Q: The target is a glutathione S-transferase from a fabid plant: MQVYDGGKKIWATNGEERQAGKKELFEILKVLKAELGDKPYFGGDSFGYVDVAFVGFYSWFYAYETFGNFNIEAECPKLIAWAKRCLQRESVANSLADEKKVHEFIVEVRKWWGIE

The starting design is a 93-residue minibinder: SEEEKSELFREFGDIVYKIQQAAVEYNKNGDPRDEREIKELIEKLERVLDEAKELEDEALVEFVASWYNLYKNGFKEVEEEEKEEERRKREEQ

Here is the predicted structure of the unmutated complex.
């Protein structure tokens, strides 16, 4: 199960399916935390391909927490620290969307799908 | 239409998922096929961005552009850094 699919179940569903999505997201985050381990980046000492591929999800964390009513930093502080290290790069900082704008966009997607 | 926007957003998600999988595989074994796949998928993401512009949805455009720019610039930056490090090693023998 991937971060995108698990996160989607949190913000794009309700009730039982949303709870399953929350569990799936936490399992994925635990796998990512374990793969990061004590390294500064998934690429090791240097920012690498996996870091590029996954850092965009940091901009989604606010939406996940809002719809799922939980706290990712409390559960996975190493991933938050990792994302903040990645944000020190100009290429990442200049590209990542504002987390509140991401939440606003997701509200619009929910309207497209008929979800309150 | 909202149906067209919905289909485009789903396509966007599929592309991002595939890029993530290719990056994970590349990290494991350095297979240039995975690097080529990432480049091809970024081209598909550019087409998704173009389609979002045709639908005239500014929020969708901003959202897709954020991910497109992240991948386009970030993967290119990492590739250049890896090539530069290899050049330094050869020159320092």
């Amino acid at each position: 199960m991937q971060v995108y699919d698990g996160g989607k179940k949190i913000w794009a569903t309700n009730g039982e399916e949303r709870q399953a999505g929350k569990k799936e997201l936490f399992e994925i985050l635990k796998v990512l935390k374990a793969e990061l381990g004590d390294k500064p980046y998934f690429g090791g000492d240097s920012f690498g391909y996996v870091d590029v591929a996954f850092v965009g999800f940091y901009s989604w964390f606010y939406a996940y927490e809002t719809f799922g009513n939980f706290n990712i930093e409390a559960e996975c502080p190493k991933l938050i620290a990792w994302a903040k290290r990645c944000l020190q790069r100009e290429s990442v900082a200049n590209s990542l969307a504002d987390e509140k704008k991401v939440h606003e966009f997701i509200v619009e997607v929910r309207k497209w799908w008929g979800i309150e | 239409s909202e149906e067209e926007k919905s289909e485009l957003f789903r396509e966007f998600g599929d592309i991002v998922y595939k890029i993530q999988q290719a990056a994970v595989e590349y990290n494991k074994n350095g297979d240039p096929r995975d690097e080529r796949e990432i480049k091809e998928l970024i081209e598909k993401l550019e087409r998704v961005l173009d389609e979002a512009k045709e639908l005239e949805d500014e929020a969708l455009v901003e959202f897709v552009a954020s991910w497109y720019n992240l991948y386009k610039n970030g993967f290119k930056e990492v590739e250049e850094e890896e090539k530069e490090e290899e050049r330094r090693k050869r020159e320092e023998q």

Where do they meet?

A: The binder's first and third helices cover a largely hydrophobic stretch of the target, including Tyr49, Ala53, Phe57, Trp60, Phe105 and Trp113. Every structure and outcome here is a model's prediction, not a measurement. Substitutions are always in the binder, and their contact partners are in the target. The starting design is the current lead until a trial beats it.

Q: Y17F alters a first-helix tyrosine that grazes Gln2. Is it predicted to outperform the current lead?

A: No, they perform alike. Phe17 rests more fully against Gln2, and the hydroxyl seems dispensable.

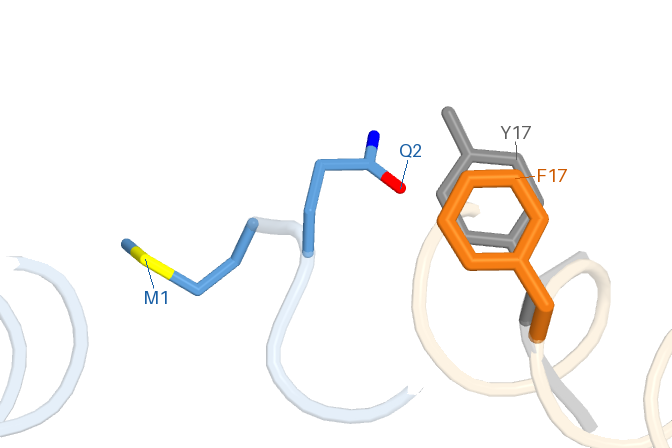
Y17F near target Met1 and Gln2, with the old side chain gray, the new one orange and target residues blue. Throughout, dashed lines are the polar contacts of just the one model drawn; the text goes by what most predictions agree on, which may be fewer bonds.

Q: Q21L replaces a first-helix glutamine with no steady partner. Is binding predicted to be stronger?

A: No, it appears comparable. Leu21 only brushes Met1, probably burying too little surface to matter.

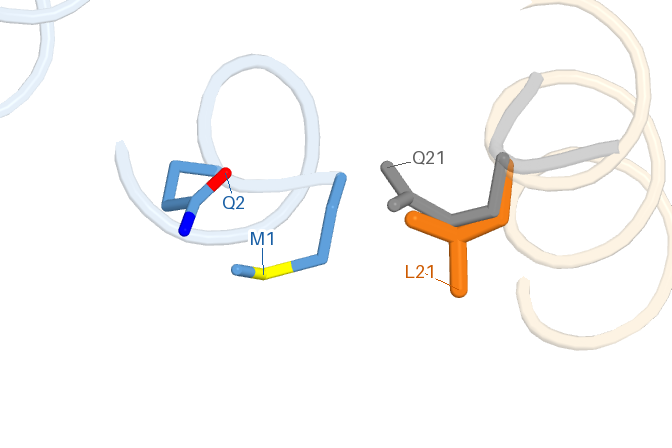
Q21L near target Met1 and Gln2.

Q: Asn27, further along that helix, touches Val50. Is predicted binding preserved, improved or reduced by N27V?

A: Preserved. Val27 keeps that contact, though binder Ile38 loses target Tyr49. A more hydrophobic side chain brings no evident gain.

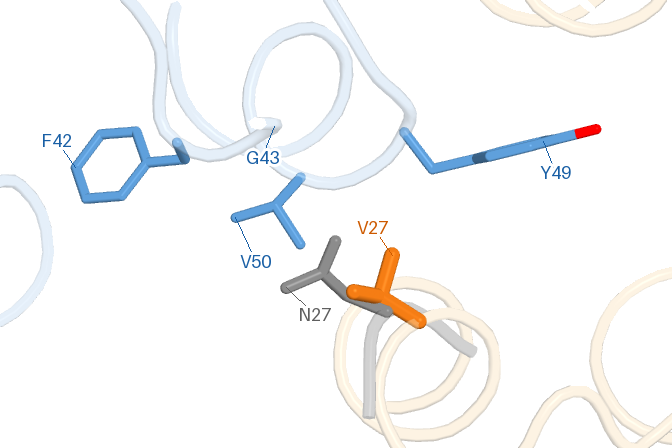
N27V near target Tyr49 and Val50.

Q: Leu70, in the third helix, nestles against Val55, Val92 and Ser95. What does L70K do to the modelled interaction?

A: It loosens it. Lys70 leaves both valines, lying against Gly56, Ser95 and Leu96, and binder Ser66 loses its hydrogen bond to the backbone of target Ala97. A charge probably suits this greasy patch poorly.

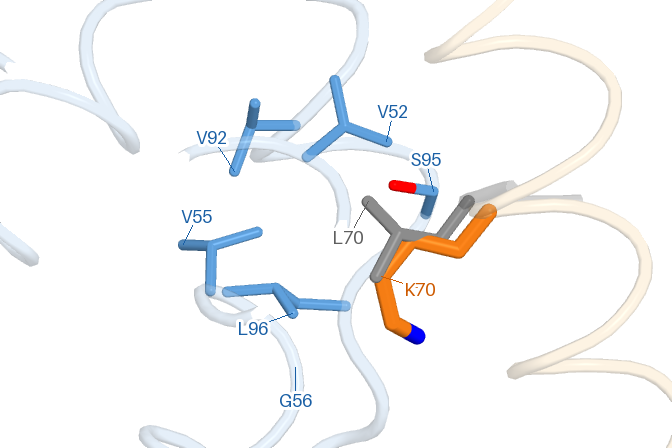
L70K near target Val55, Val92 and Ser95.

Q: In the same helix, Glu62 grazes Lys101, while Tyr71 covers Val52 and Ala53 and hydrogen-bonds to the latter's backbone. True or false: E62M with Y71R strengthens predicted binding.

A: False; it gets weaker. Met62 leans on Lys101, and Arg71 keeps the hydrogen bond but loses Val52. Removing the ring, or the acid beside a lysine, could be responsible; the pair doesn't separate them.

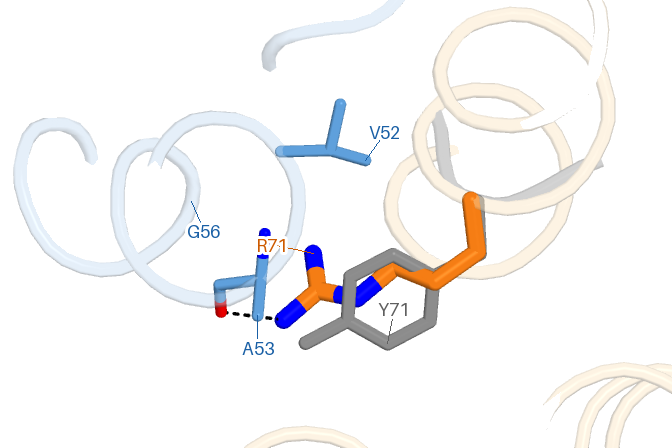
Y71R near target Val52, Ala53 and Gly56.

Q: Ala59, also in the third helix, skims Phe105. Does A59E outperform the current lead in the model?

A: No, they are level. Glu59 only skirts Phe105 and Glu108, suggesting a peripheral position.

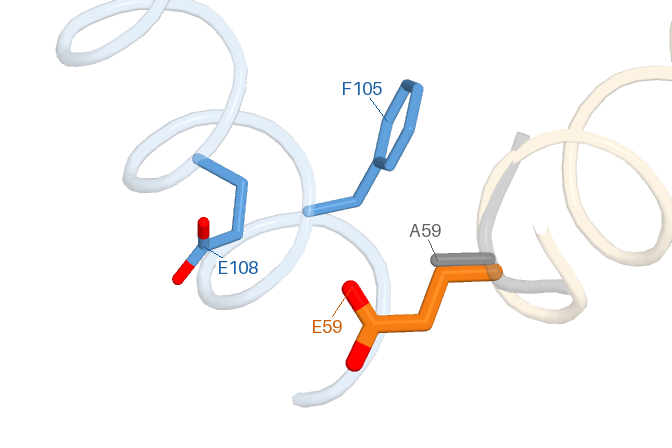
A59E near target Phe105 and Glu108.

Q: Phe9, in the first helix, sits among Trp11, Trp60, Phe105, Val109 and Trp113. Is F9L expected to bind more strongly?

A: No, about equally. Leu9 retains only Phe105 and Val109, so a smaller hydrophobic residue may suffice.

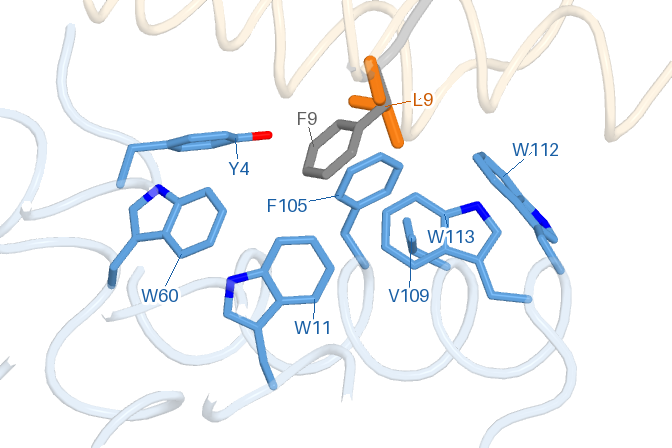
F9L near target Trp11, Phe105, Val109 and Trp113.

Q: N73T and E79Q change third-helix residues that graze Ser95 and Tyr49, respectively. Is modelled binding preserved, improved or reduced?

A: Preserved. Thr73 brushes Ser91 and Ser95, while Gln79 meets Tyr49 and hydrogen-bonds to it. Such an exposed bond may do little more than replace one with water.

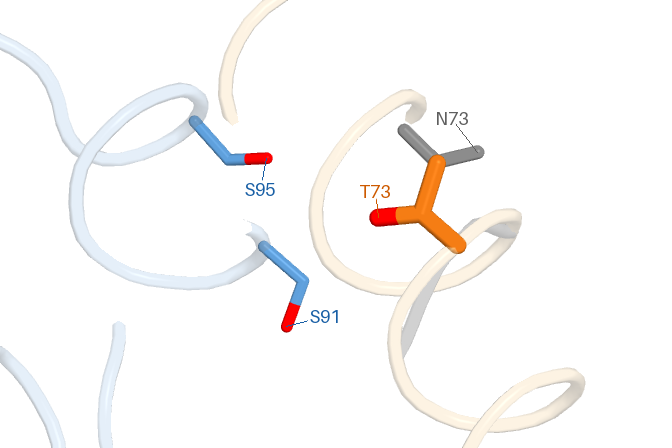
N73T near target Ser91 and Ser95.

Q: L70M and E79D alter the leucine against Val55, Val92 and Ser95 and the glutamate beside Tyr49. What happens to the predicted interaction?

A: It holds. Met70 keeps the leucine's partners and adds Leu96, consistent with this patch preferring nonpolar side chains. Asp79 hydrogen-bonds to Tyr49, while binder Glu35 loses its own bond there.

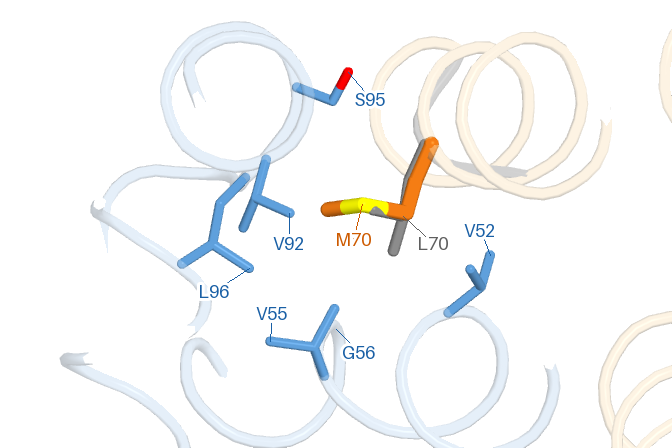
L70M near target Val55, Val92 and Leu96.

Q: N27E places an acid where asparagine touches Val50. True or false: predicted binding strengthens.

A: False; it is essentially unchanged. Glu27 still touches Val50. With valine also tolerated, this position seems indifferent to polarity.

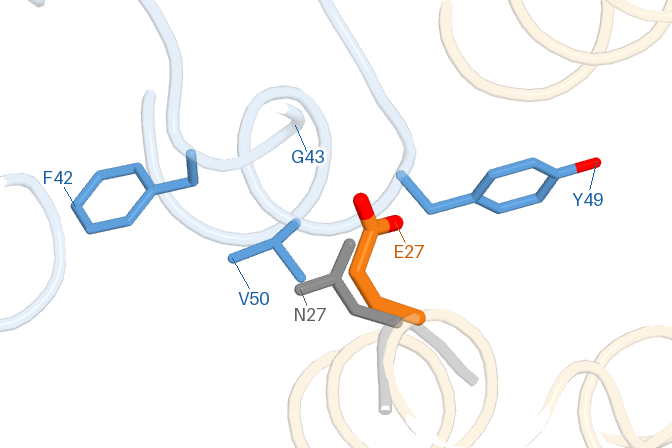
N27E near target Tyr49 and Val50.

Q: E79D alone shortens the glutamate skimming Tyr49. Is it predicted to beat the current lead?

A: No, they perform alike. Asp79 again gains a hydrogen bond to Tyr49 as binder Glu35 loses one, plausibly an even trade.

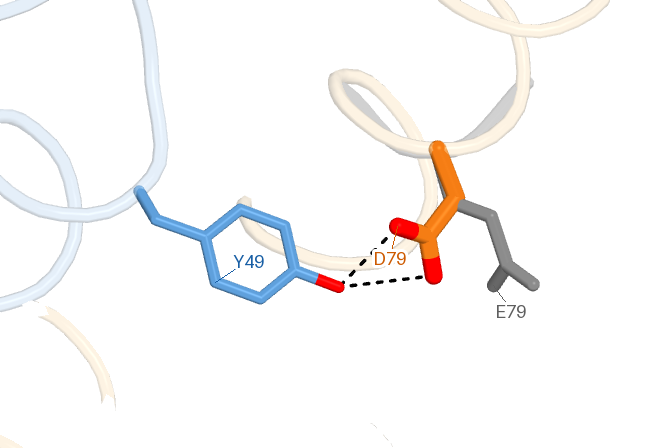
E79D near target Tyr49.

Q: Glu82, a helical turn later, also brushes Tyr49. Is E82Q predicted to bind more strongly?

A: No, it appears comparable. Gln82 makes fuller contact with Tyr49, but neither that nor the lost charge seems important.

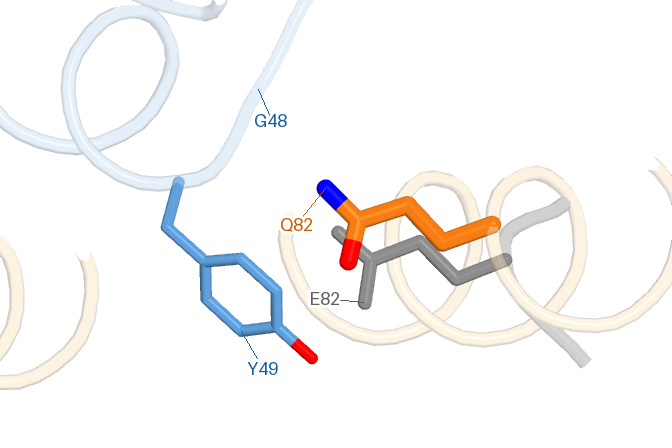
E82Q near target Gly48 and Tyr49.

Q: Trp67, in the third helix, lies over Gly56 and Phe57. Does W67S preserve, improve or reduce computed binding?

A: It preserves it, although Ser67 has no lasting contact with the target. The contacts don't explain why losing so large a ring is tolerated.

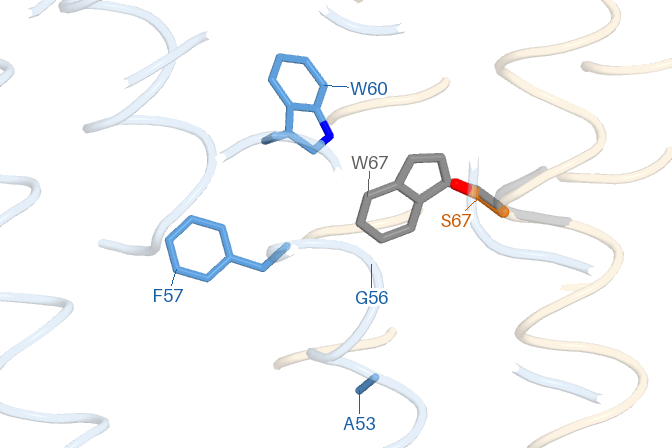
W67S near target Gly56, Phe57 and Trp60.

Q: Q21M and Y26R change the partnerless glutamine and a first-helix tyrosine resting on Tyr49. What do they do to the modelled interaction?

A: Nothing notable. Met21 grazes Met1 and Phe54, and Arg26 stays against Tyr49, although binder Glu35 loses its hydrogen bond. Arginine's flat end may stand in for the ring.

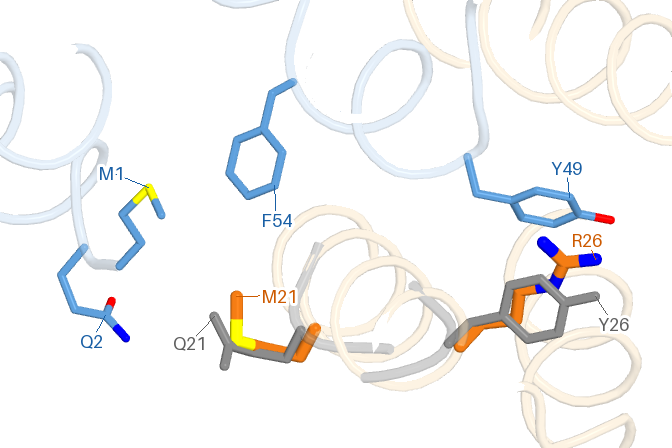
Y26R and Q21M near target Met1, Tyr49 and Phe54.

Q: Phe75, in the third helix, touches Tyr49, Val52 and Ala53, and Glu79 skims Tyr49. True or false: F75N with E79F strengthens predicted binding.

A: False; it is much the same. Asn75 keeps only Tyr49, and Phe79 hardly reaches it. Binder Ala23 gains target Val50, but nothing clearly accounts for the tolerance.

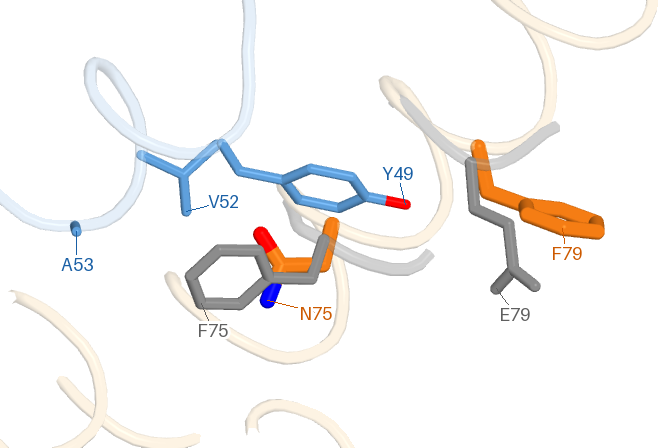
F75N and E79F near target Tyr49, Val52 and Ala53.

Q: Y26F and E79D alter the tyrosine resting on Tyr49 and the glutamate grazing it. Does this variant outperform the current lead in the model?

A: No, they are alike. Phe26 keeps the contact and Asp79 forms its hydrogen bond. The hydroxyl at position 26 appears unnecessary.

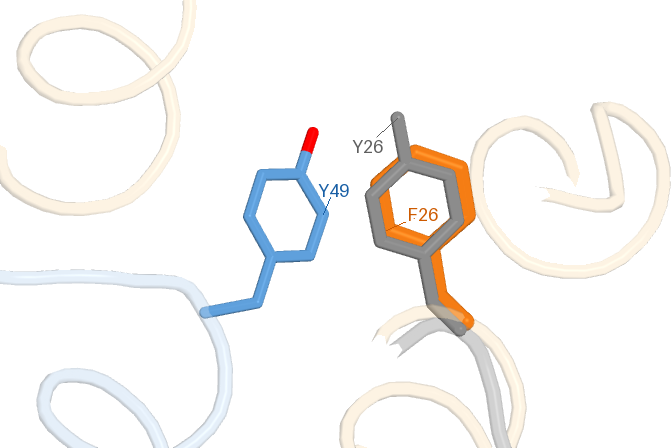
Y26F near target Tyr49.

Q: In the first helix, Ser6 hydrogen-bonds to Trp113 and Tyr17 grazes Gln2. Is S6T with Y17K predicted to bind more strongly?

A: Yes, and this variant becomes the current lead. Thr6 keeps the hydrogen bond and also presses against Trp113, presumably through its extra methyl. Lys17 lies along Gln2 and Tyr4 and forms a salt bridge with Asp5, which neither aromatic residue could supply. Either substitution, or both, may contribute.

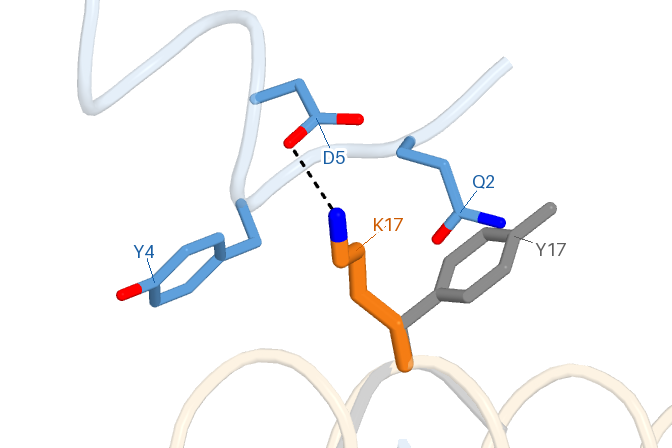
Y17K near target Gln2, Tyr4 and Asp5.

Q: K17F replaces that lysine, and E85K changes a third-helix glutamate with no steady partner. Is predicted binding preserved, improved or reduced?

A: Reduced, so the current lead stays. Phe17 only brushes Gln2, while Lys85 gains a hydrogen bond to Ser46. The lost Asp5 salt bridge is a likely cause, though E85K may share in the effect.

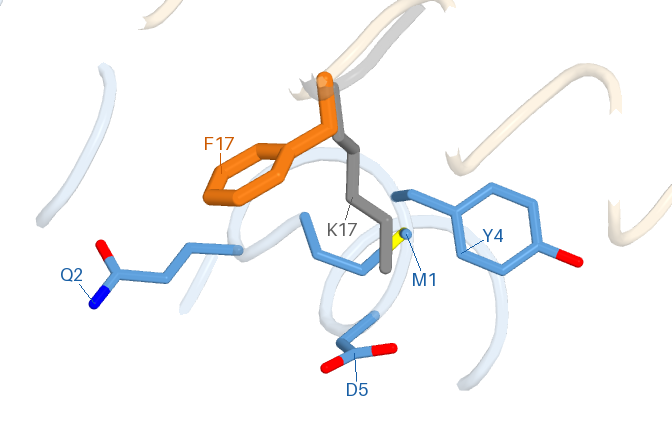
K17F near target Gln2, Tyr4 and Asp5.

Q: Phe63, in the third helix, sits against Trp60 and Phe105. What does F63Q do to the predicted interaction?

A: It tightens it, giving a new current lead. Gln63 leaves Trp60, keeps Phe105 and reaches Val102. Binder Glu62 trades a salt bridge with target Lys101 for packing against it. A slimmer, flexible side chain may fit better, but the contacts alone don't explain the gain.

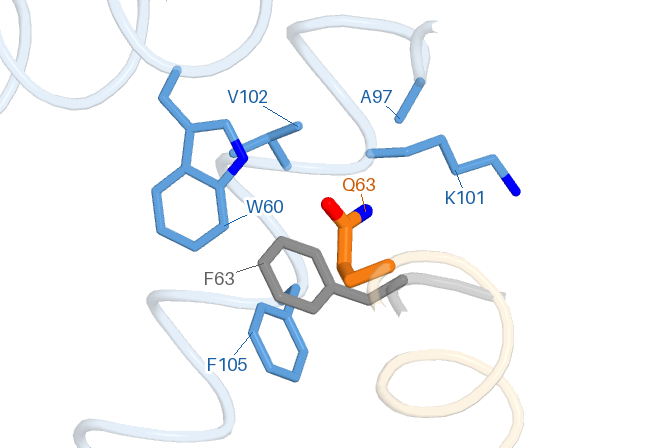
F63Q near target Trp60, Val102 and Phe105.

Q: Which design comes out best?

A: The one carrying S6T, Y17K and F63Q, predicted to bind far better than the start: SEEEKTELFREFGDIVKKIQQAAVEYNKNGDPRDEREIKELIEKLERVLDEAKELEDEALVEQVASWYNLYKNGFKEVEEEEKEEERRKREEQ

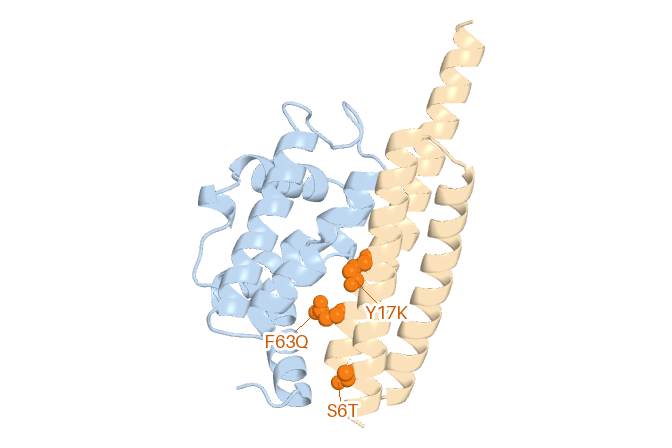
The final complex, target pale blue and binder pale orange, with side chains that differ from the start as orange spheres.

Q: What does this target want from a binder?

A: The predictions favor a nonpolar side chain at binder position 70, against target Val55 and Val92, and glutamine over phenylalanine at 63, beside target Val102 and Phe105. They also favor threonine at 6, against target Trp113, together with lysine at 17, pairing with target Asp5.

Binder Tyr71 is worth keeping over target Val52 and Ala53, though it was never changed alone. Binder Gln20 hydrogen-bonds to the target's Ala53 backbone, and binder Glu77 and Glu81 pair with target Arg89, but these go untested.

The predictions argue against lysine at 70 and against the pairs E62M with Y71R and K17F with E85K. Extra contacts around target Tyr49 bring no computed gain, and the large rings at binder positions 9, 67 and 75 each appear replaceable despite their contacts.